# Learning from swaps in a minibinder against an archaeal methyltransferase domain protein

The target is a methyltransferase type 11 domain-containing protein from Archaea.

Target sequence: MLKAIKAKELYDKTAKLYNPRYRRIQFDKYKIALHDQLLDGEILDLGSGTGLLSKFLGKRIHQVDVSKGMLLLSRGRRVQADISKLPFRANKFDYVLSFSALMNAENPEAAVKEVKRVLKPGGTFIVTYLKSFDFTDILKRHFKLIDSRDCGEDVCFILKN

Starting binder: MLKIEVNGYEVKAEEVEMGGKKYLVISIENEDDDFKAAVPREGSLLEDLKEMLELVRERKEEAEDYSPKFLKQLDLVEKAVEKFIEELENQ

Every structure and outcome here comes from comparing computer predictions of the interface, not from measurement.

## Y66W

True or false: Y66W would outperform the starting design, our first template. False, the two are predicted to tie. Either ring at this binder loop position rests against target P87 and F88. Binder V39 gains contact with target L73, but with no clear benefit, so tyrosine stays.

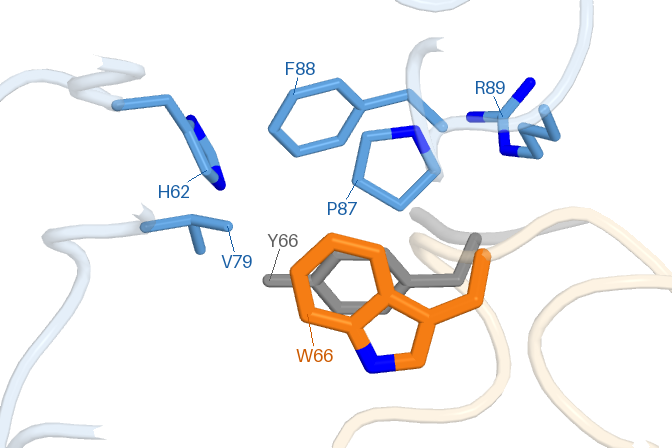
Y66W near target P87 and F88, with the old side chain gray, the new one orange and target residues blue. These views use one predicted model apiece and draw its polar contacts as dashes; the text goes by what most predictions agree on, which may be fewer bonds.

## R59K

Assume R59K is introduced. Is binding predicted to drop? No, it is predicted to rise sharply, and this becomes the template.

From the binder's first helix, arginine hydrogen-bonds to the backbone of target S74, G76 and R78. Lysine keeps the S74 and G76 bonds and lies against target L73, while binder E58 loses its salt bridge to target R75. The slimmer side chain may fit this target loop better.

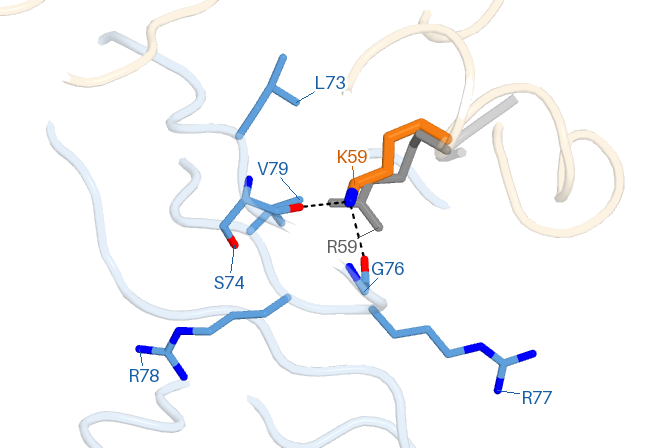
R59K beside target L73, S74, G76 and R78.

## K59L

Your budget covers only swaps that improve binding. Does K59L qualify? It doesn't; predicted binding falls steeply. Leucine's side chain cannot hydrogen-bond to target S74 and G76, and it only grazes L73 and V79. Binder E58 also loses its bond to the target G76 backbone. The site seems to need a long hydrogen-bond donor, and lysine stays.

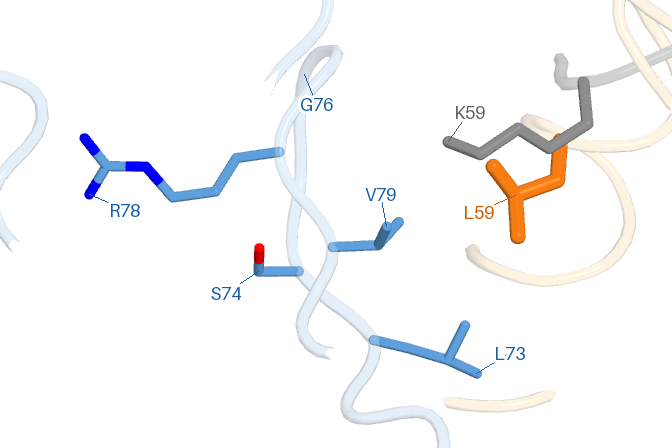
K59L with target L73, S74, G76 and V79.

## K36A/D65E

Could you say whether K36A/D65E is likely to hurt the interaction? Yes, it is predicted to hurt badly, and neither swap is kept.

On the binder's fourth strand, alanine preserves lysine's contact with target M70 and backbone bond to L71. In the binder loop, glutamate still holds target R89 and K92, but loses H62 and approaches the target's negatively charged E42. Binder E62's salt bridge to target R77 also goes. This step cannot divide the blame between the swaps.

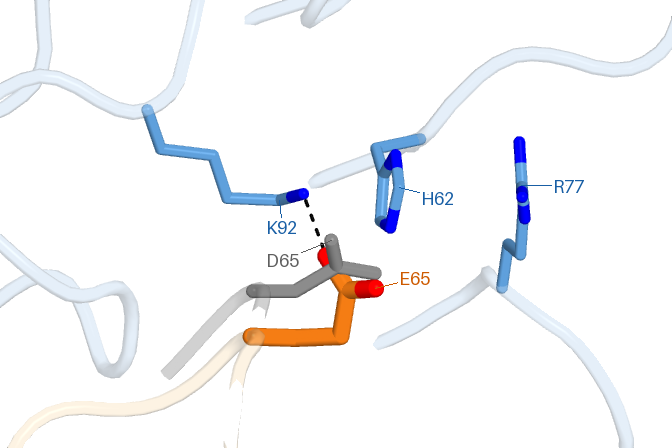
D65E near target H62, R77 and K92.

## S67W

Does S67W disrupt association with the target? Yes, severely in the prediction, so serine stays. This binder loop residue makes a backbone hydrogen bond with target P87. With tryptophan, the model settles on no reliable arrangement. Crowding by the large ring is plausible, though there are no contacts to confirm it.

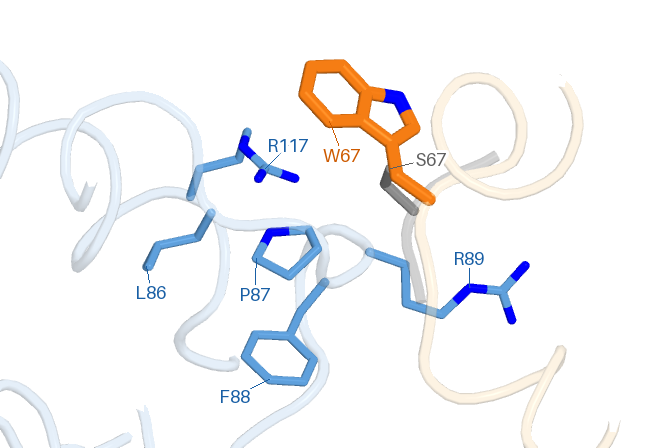
S67W near target L86, P87 and F88.

## Y66F

True or false: Y66F would beat the template. False, it is predicted to underperform. The ring still meets target P87 and F88, but binder D65 stops nestling against target H62, and binder E62 loses target R77. Although binder E58 regains its bridge to target R75, the missing hydroxyl may unsettle the binder loop. Tyrosine remains.

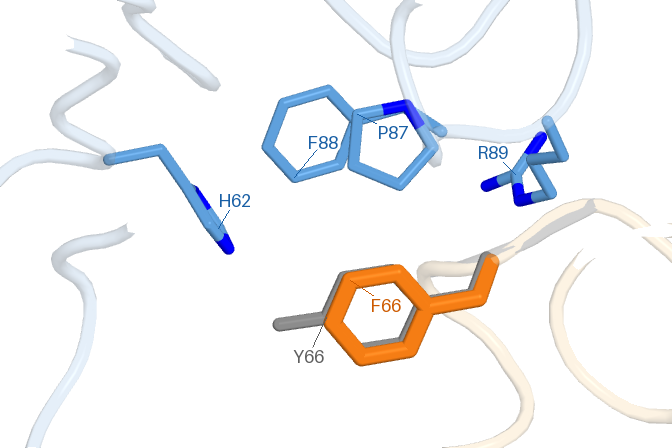
Y66F among target H62, P87 and F88.

## L55R

Suppose L55R is made. Does predicted binding drop? No, it stays about level, and the template is unchanged. Like leucine, arginine on the first helix lies along target L73, S74 and R75. It adds a hydrogen bond to the L73 backbone but brings positive charge near R75, effects that may cancel.

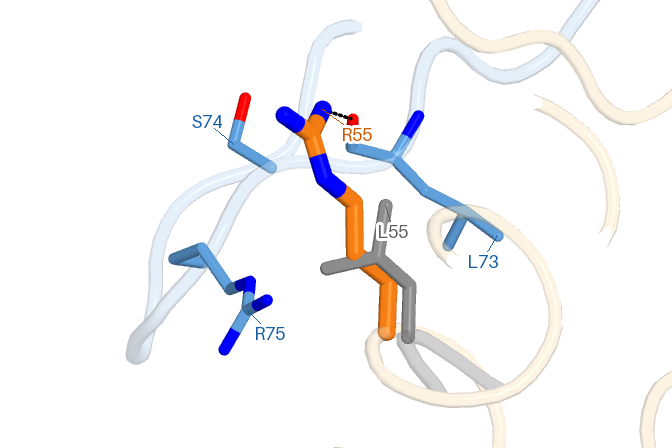
L55R against target L73, S74 and R75.

## K36E

If you can afford only improvements, does K36E qualify? It doesn't; computed binding goes down. Glutamate keeps this strand position's contacts with target M70 and L71. Elsewhere, binder K59 trades target L73 for a bond to R78, and binder K69 nears the like-charged target K85. The charge reversal may matter, but the local contacts don't show how.

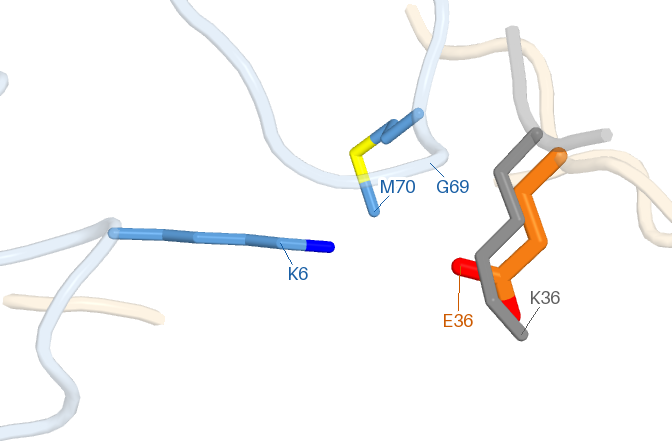
K36E near target K6, G69 and M70, with the old binder laid onto the new pose.

## K36Q

Would you expect K36Q to hurt the interaction? Yes, the prediction says it does. Neutral glutamine also keeps the contacts with target M70 and L71, while binder F35 loses L71 and binder K59 makes the same trade as before. Since acidic and neutral replacements both fall short, lysine's positive charge may be useful. It stays.

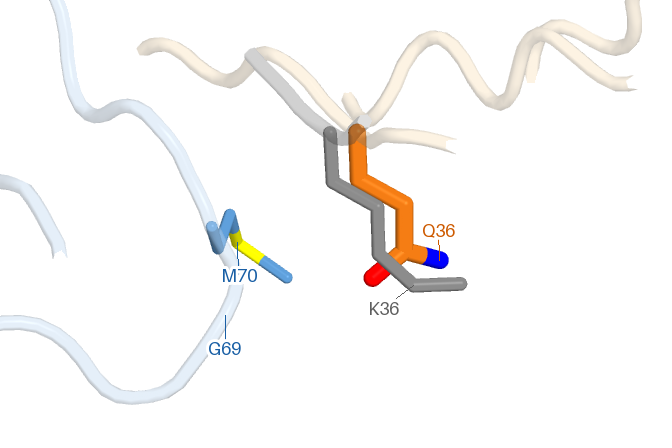
K36Q near target G69 and M70, with the old binder laid onto the new pose.

## L55I

Does L55I disrupt association? No, modelled association improves, giving a new template. Isoleucine covers target L73, S74 and R75 just as leucine does. Binder V39 gains contact with L73, binder K59 exchanges L73 for the target R78 backbone, and binder F35 loses target L71. Branching closer to the backbone may help the neighbors settle around L73.

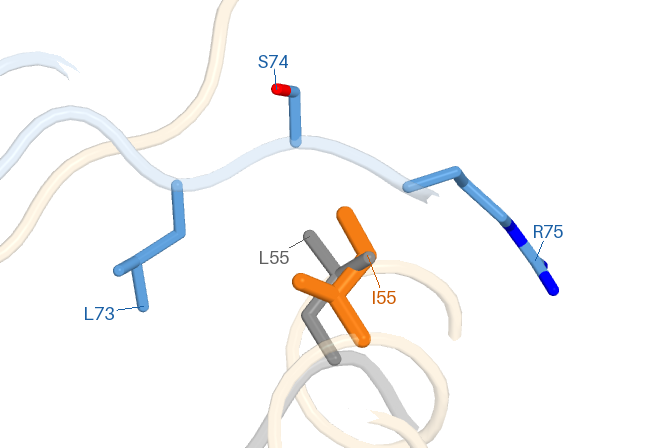
L55I against target L73, S74 and R75.

## A37G

True or false: A37G would outperform the template. False, it is expected to bind less well, so alanine stays. On the fourth strand, alanine only brushes target L71 and L73, and glycine brushes L71 alone. Binder F35 regains L71, but glycine's flexibility may loosen a strand that pairs with the target backbone.

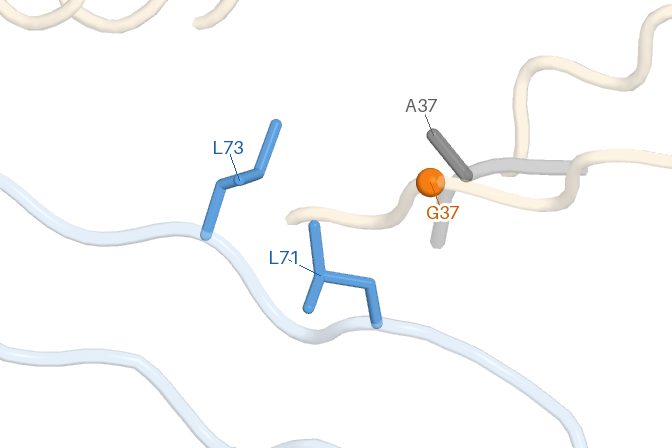
A37G beside target L71 and L73.

## K69R

Assume K69R is introduced. Is binding predicted to drop? No, it is predicted to rise, and the swap joins the template.

Either residue on the binder's second helix puts positive charge near target K85, but arginine also rests against it. Binder S67 gains contact with target F88, and binder Q73 with target L71. The added packing probably helps despite the continuing repulsion.

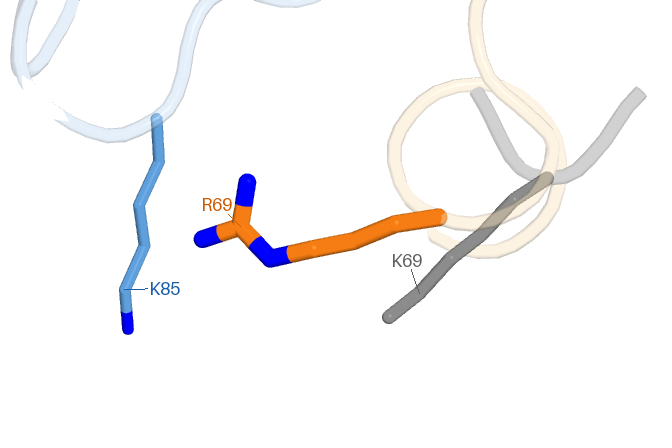
K69R next to target K85.

## A38H

Does A38H earn a place in a budget reserved for improvements? It doesn't; predicted binding declines. Histidine keeps alanine's contact with target M70 and backbone bonds to L71 and L73. It even adds contact with target L72 and a further bond to the L71 backbone. The contacts don't explain the decline, though fitting a bulky polar ring into this strand pairing may be costly.

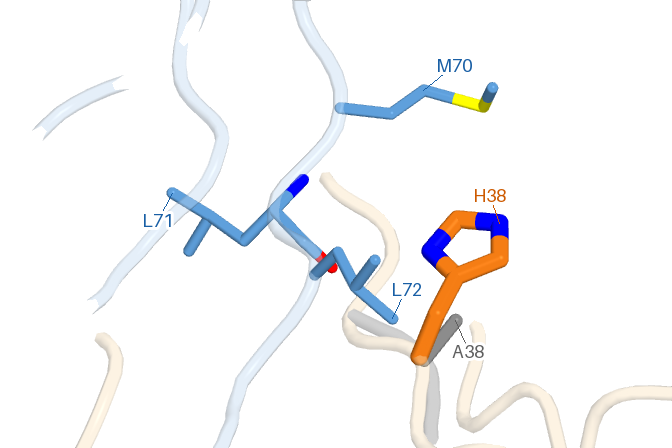
A38H with target M70, L71 and L72.

## N7D

Can you tell whether N7D is likely to hurt? No harm is predicted; the interaction stays about the same. Neither asparagine nor aspartate in this binder loop makes lasting contact with the target, which probably explains the tie. The template stands.

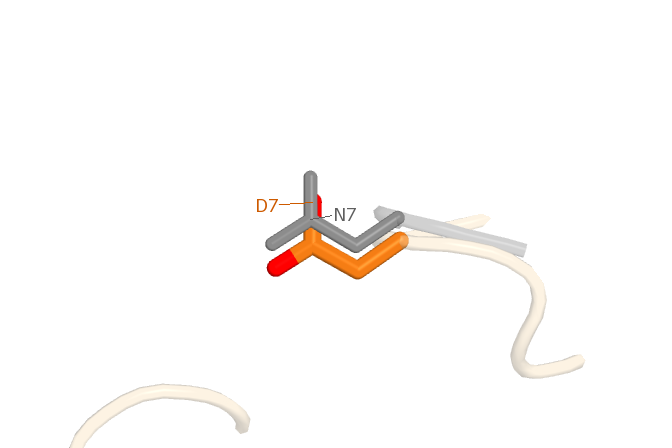
N7D, with no target residue close enough to draw.

## D65E

Does D65E by itself disrupt association? Yes, predicted association weakens, so aspartate stays. Glutamate again keeps target R89 and K92, loses H62 and approaches E42. Binder E62, Y66 and S67 also lose contacts with target R77, H62 and F88, respectively. This step isolates the swap and, since the charge is unchanged, suggests that length is the problem.

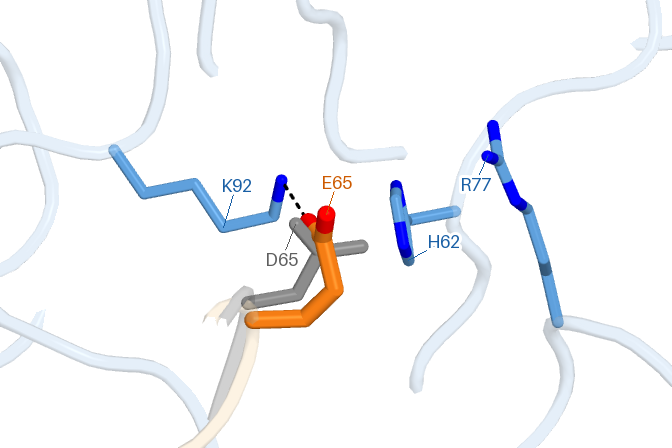
D65E beside target H62, R77 and K92.

## V39I/Q73I

True or false: V39I/Q73I would outperform the template. True, it is predicted to bind better, and both swaps carry forward.

Binder position 39, on the fourth strand, still touches target L73. Binder position 73, on the second helix, still touches target L71, now with a nonpolar side chain. Binder K59 and F70 also gain contact with target L73. Fuller hydrophobic cover of these leucines is a likely reason, but neither swap can claim the credit alone.

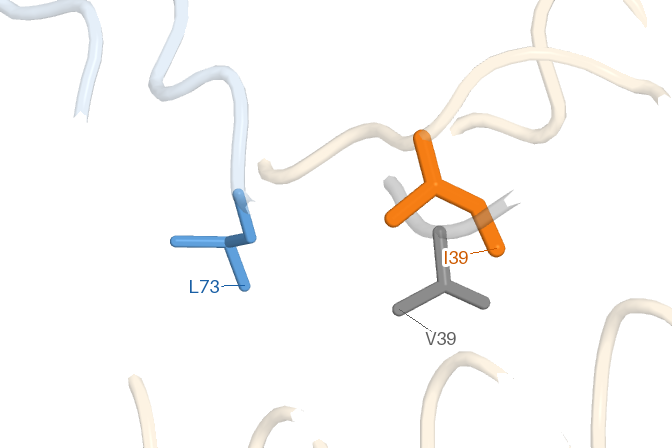
V39I against target L73.

## I39S

Suppose I39S is made. Does predicted binding drop? Yes, it does, and isoleucine stays. Where isoleucine presses against target L73, small, polar serine hardly reaches it. This supports a hydrophobic residue here, without showing that isoleucine beats valine.

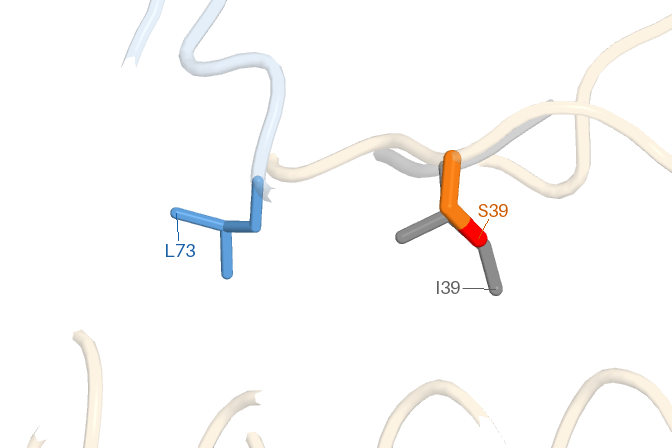
I39S beside target L73.

## E47R

With funds only for better binders, does E47R qualify? It doesn't; computed binding is flat, so glutamate stays. Neither side chain at this first-helix position keeps contact with the target, so reversing the charge probably has little to act on.

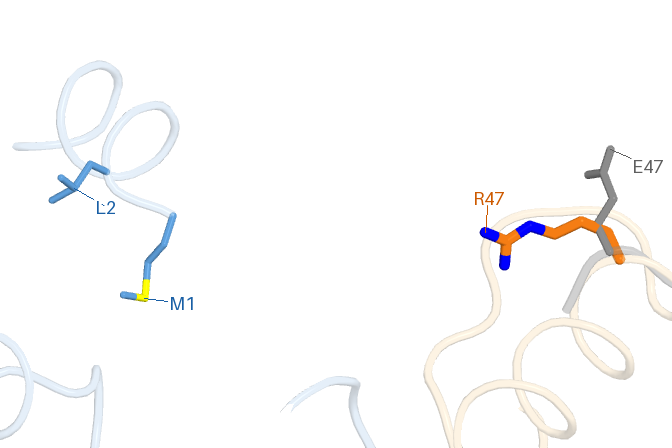
E47R with target M1 and L2.

## What this target wants from a binder

The best design carries V39I/L55I/R59K/K69R/Q73I. It is predicted to bind far better than the start, with a confidently modelled interface.

Final binder: MLKIEVNGYEVKAEEVEMGGKKYLVISIENEDDDFKAAIPREGSLLEDLKEMLEIVREKKEEAEDYSPRFLKILDLVEKAVEKFIEELENQ

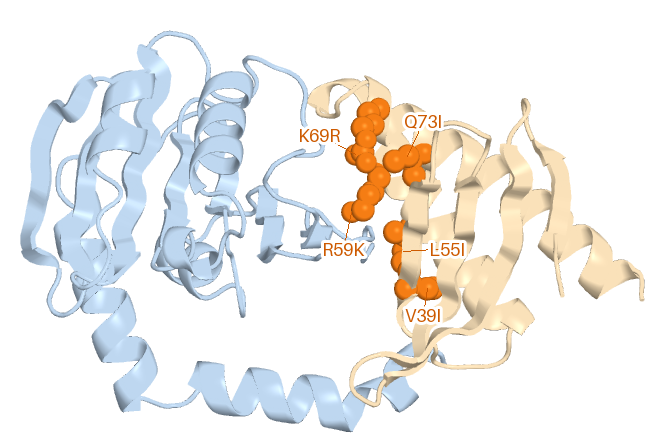
The whole final complex, with the target pale blue, the binder pale orange and side chains that differ from the start as orange spheres.

The predictions favor a binder strand that pairs with the backbone of target L71 and L73, with lysine at 36 and alanine at 37 and 38. Around those leucines they favor hydrophobic cover, supplied by binder I39, I55, F70 and I73. Binder M18 and Y23 meet target M70 and L72.

Along the target's S74 to R78 stretch, lysine is the preferred hydrogen-bond donor at binder position 59. Binder E51 and E54 pair with target R75, and binder E62 with target R77. In the binder loop, the predictions favor short, acidic D65 for target H62 and K92, then aromatic Y66 and small S67 for target P87 and F88. Nearby, arginine at 69 suits target K85 better than lysine does.

The predictions argue against leucine at binder position 59, bulk at 38 or 67, glycine at 37, serine at 39, a longer acid at 65, phenylalanine at 66 and loss of the positive charge at 36.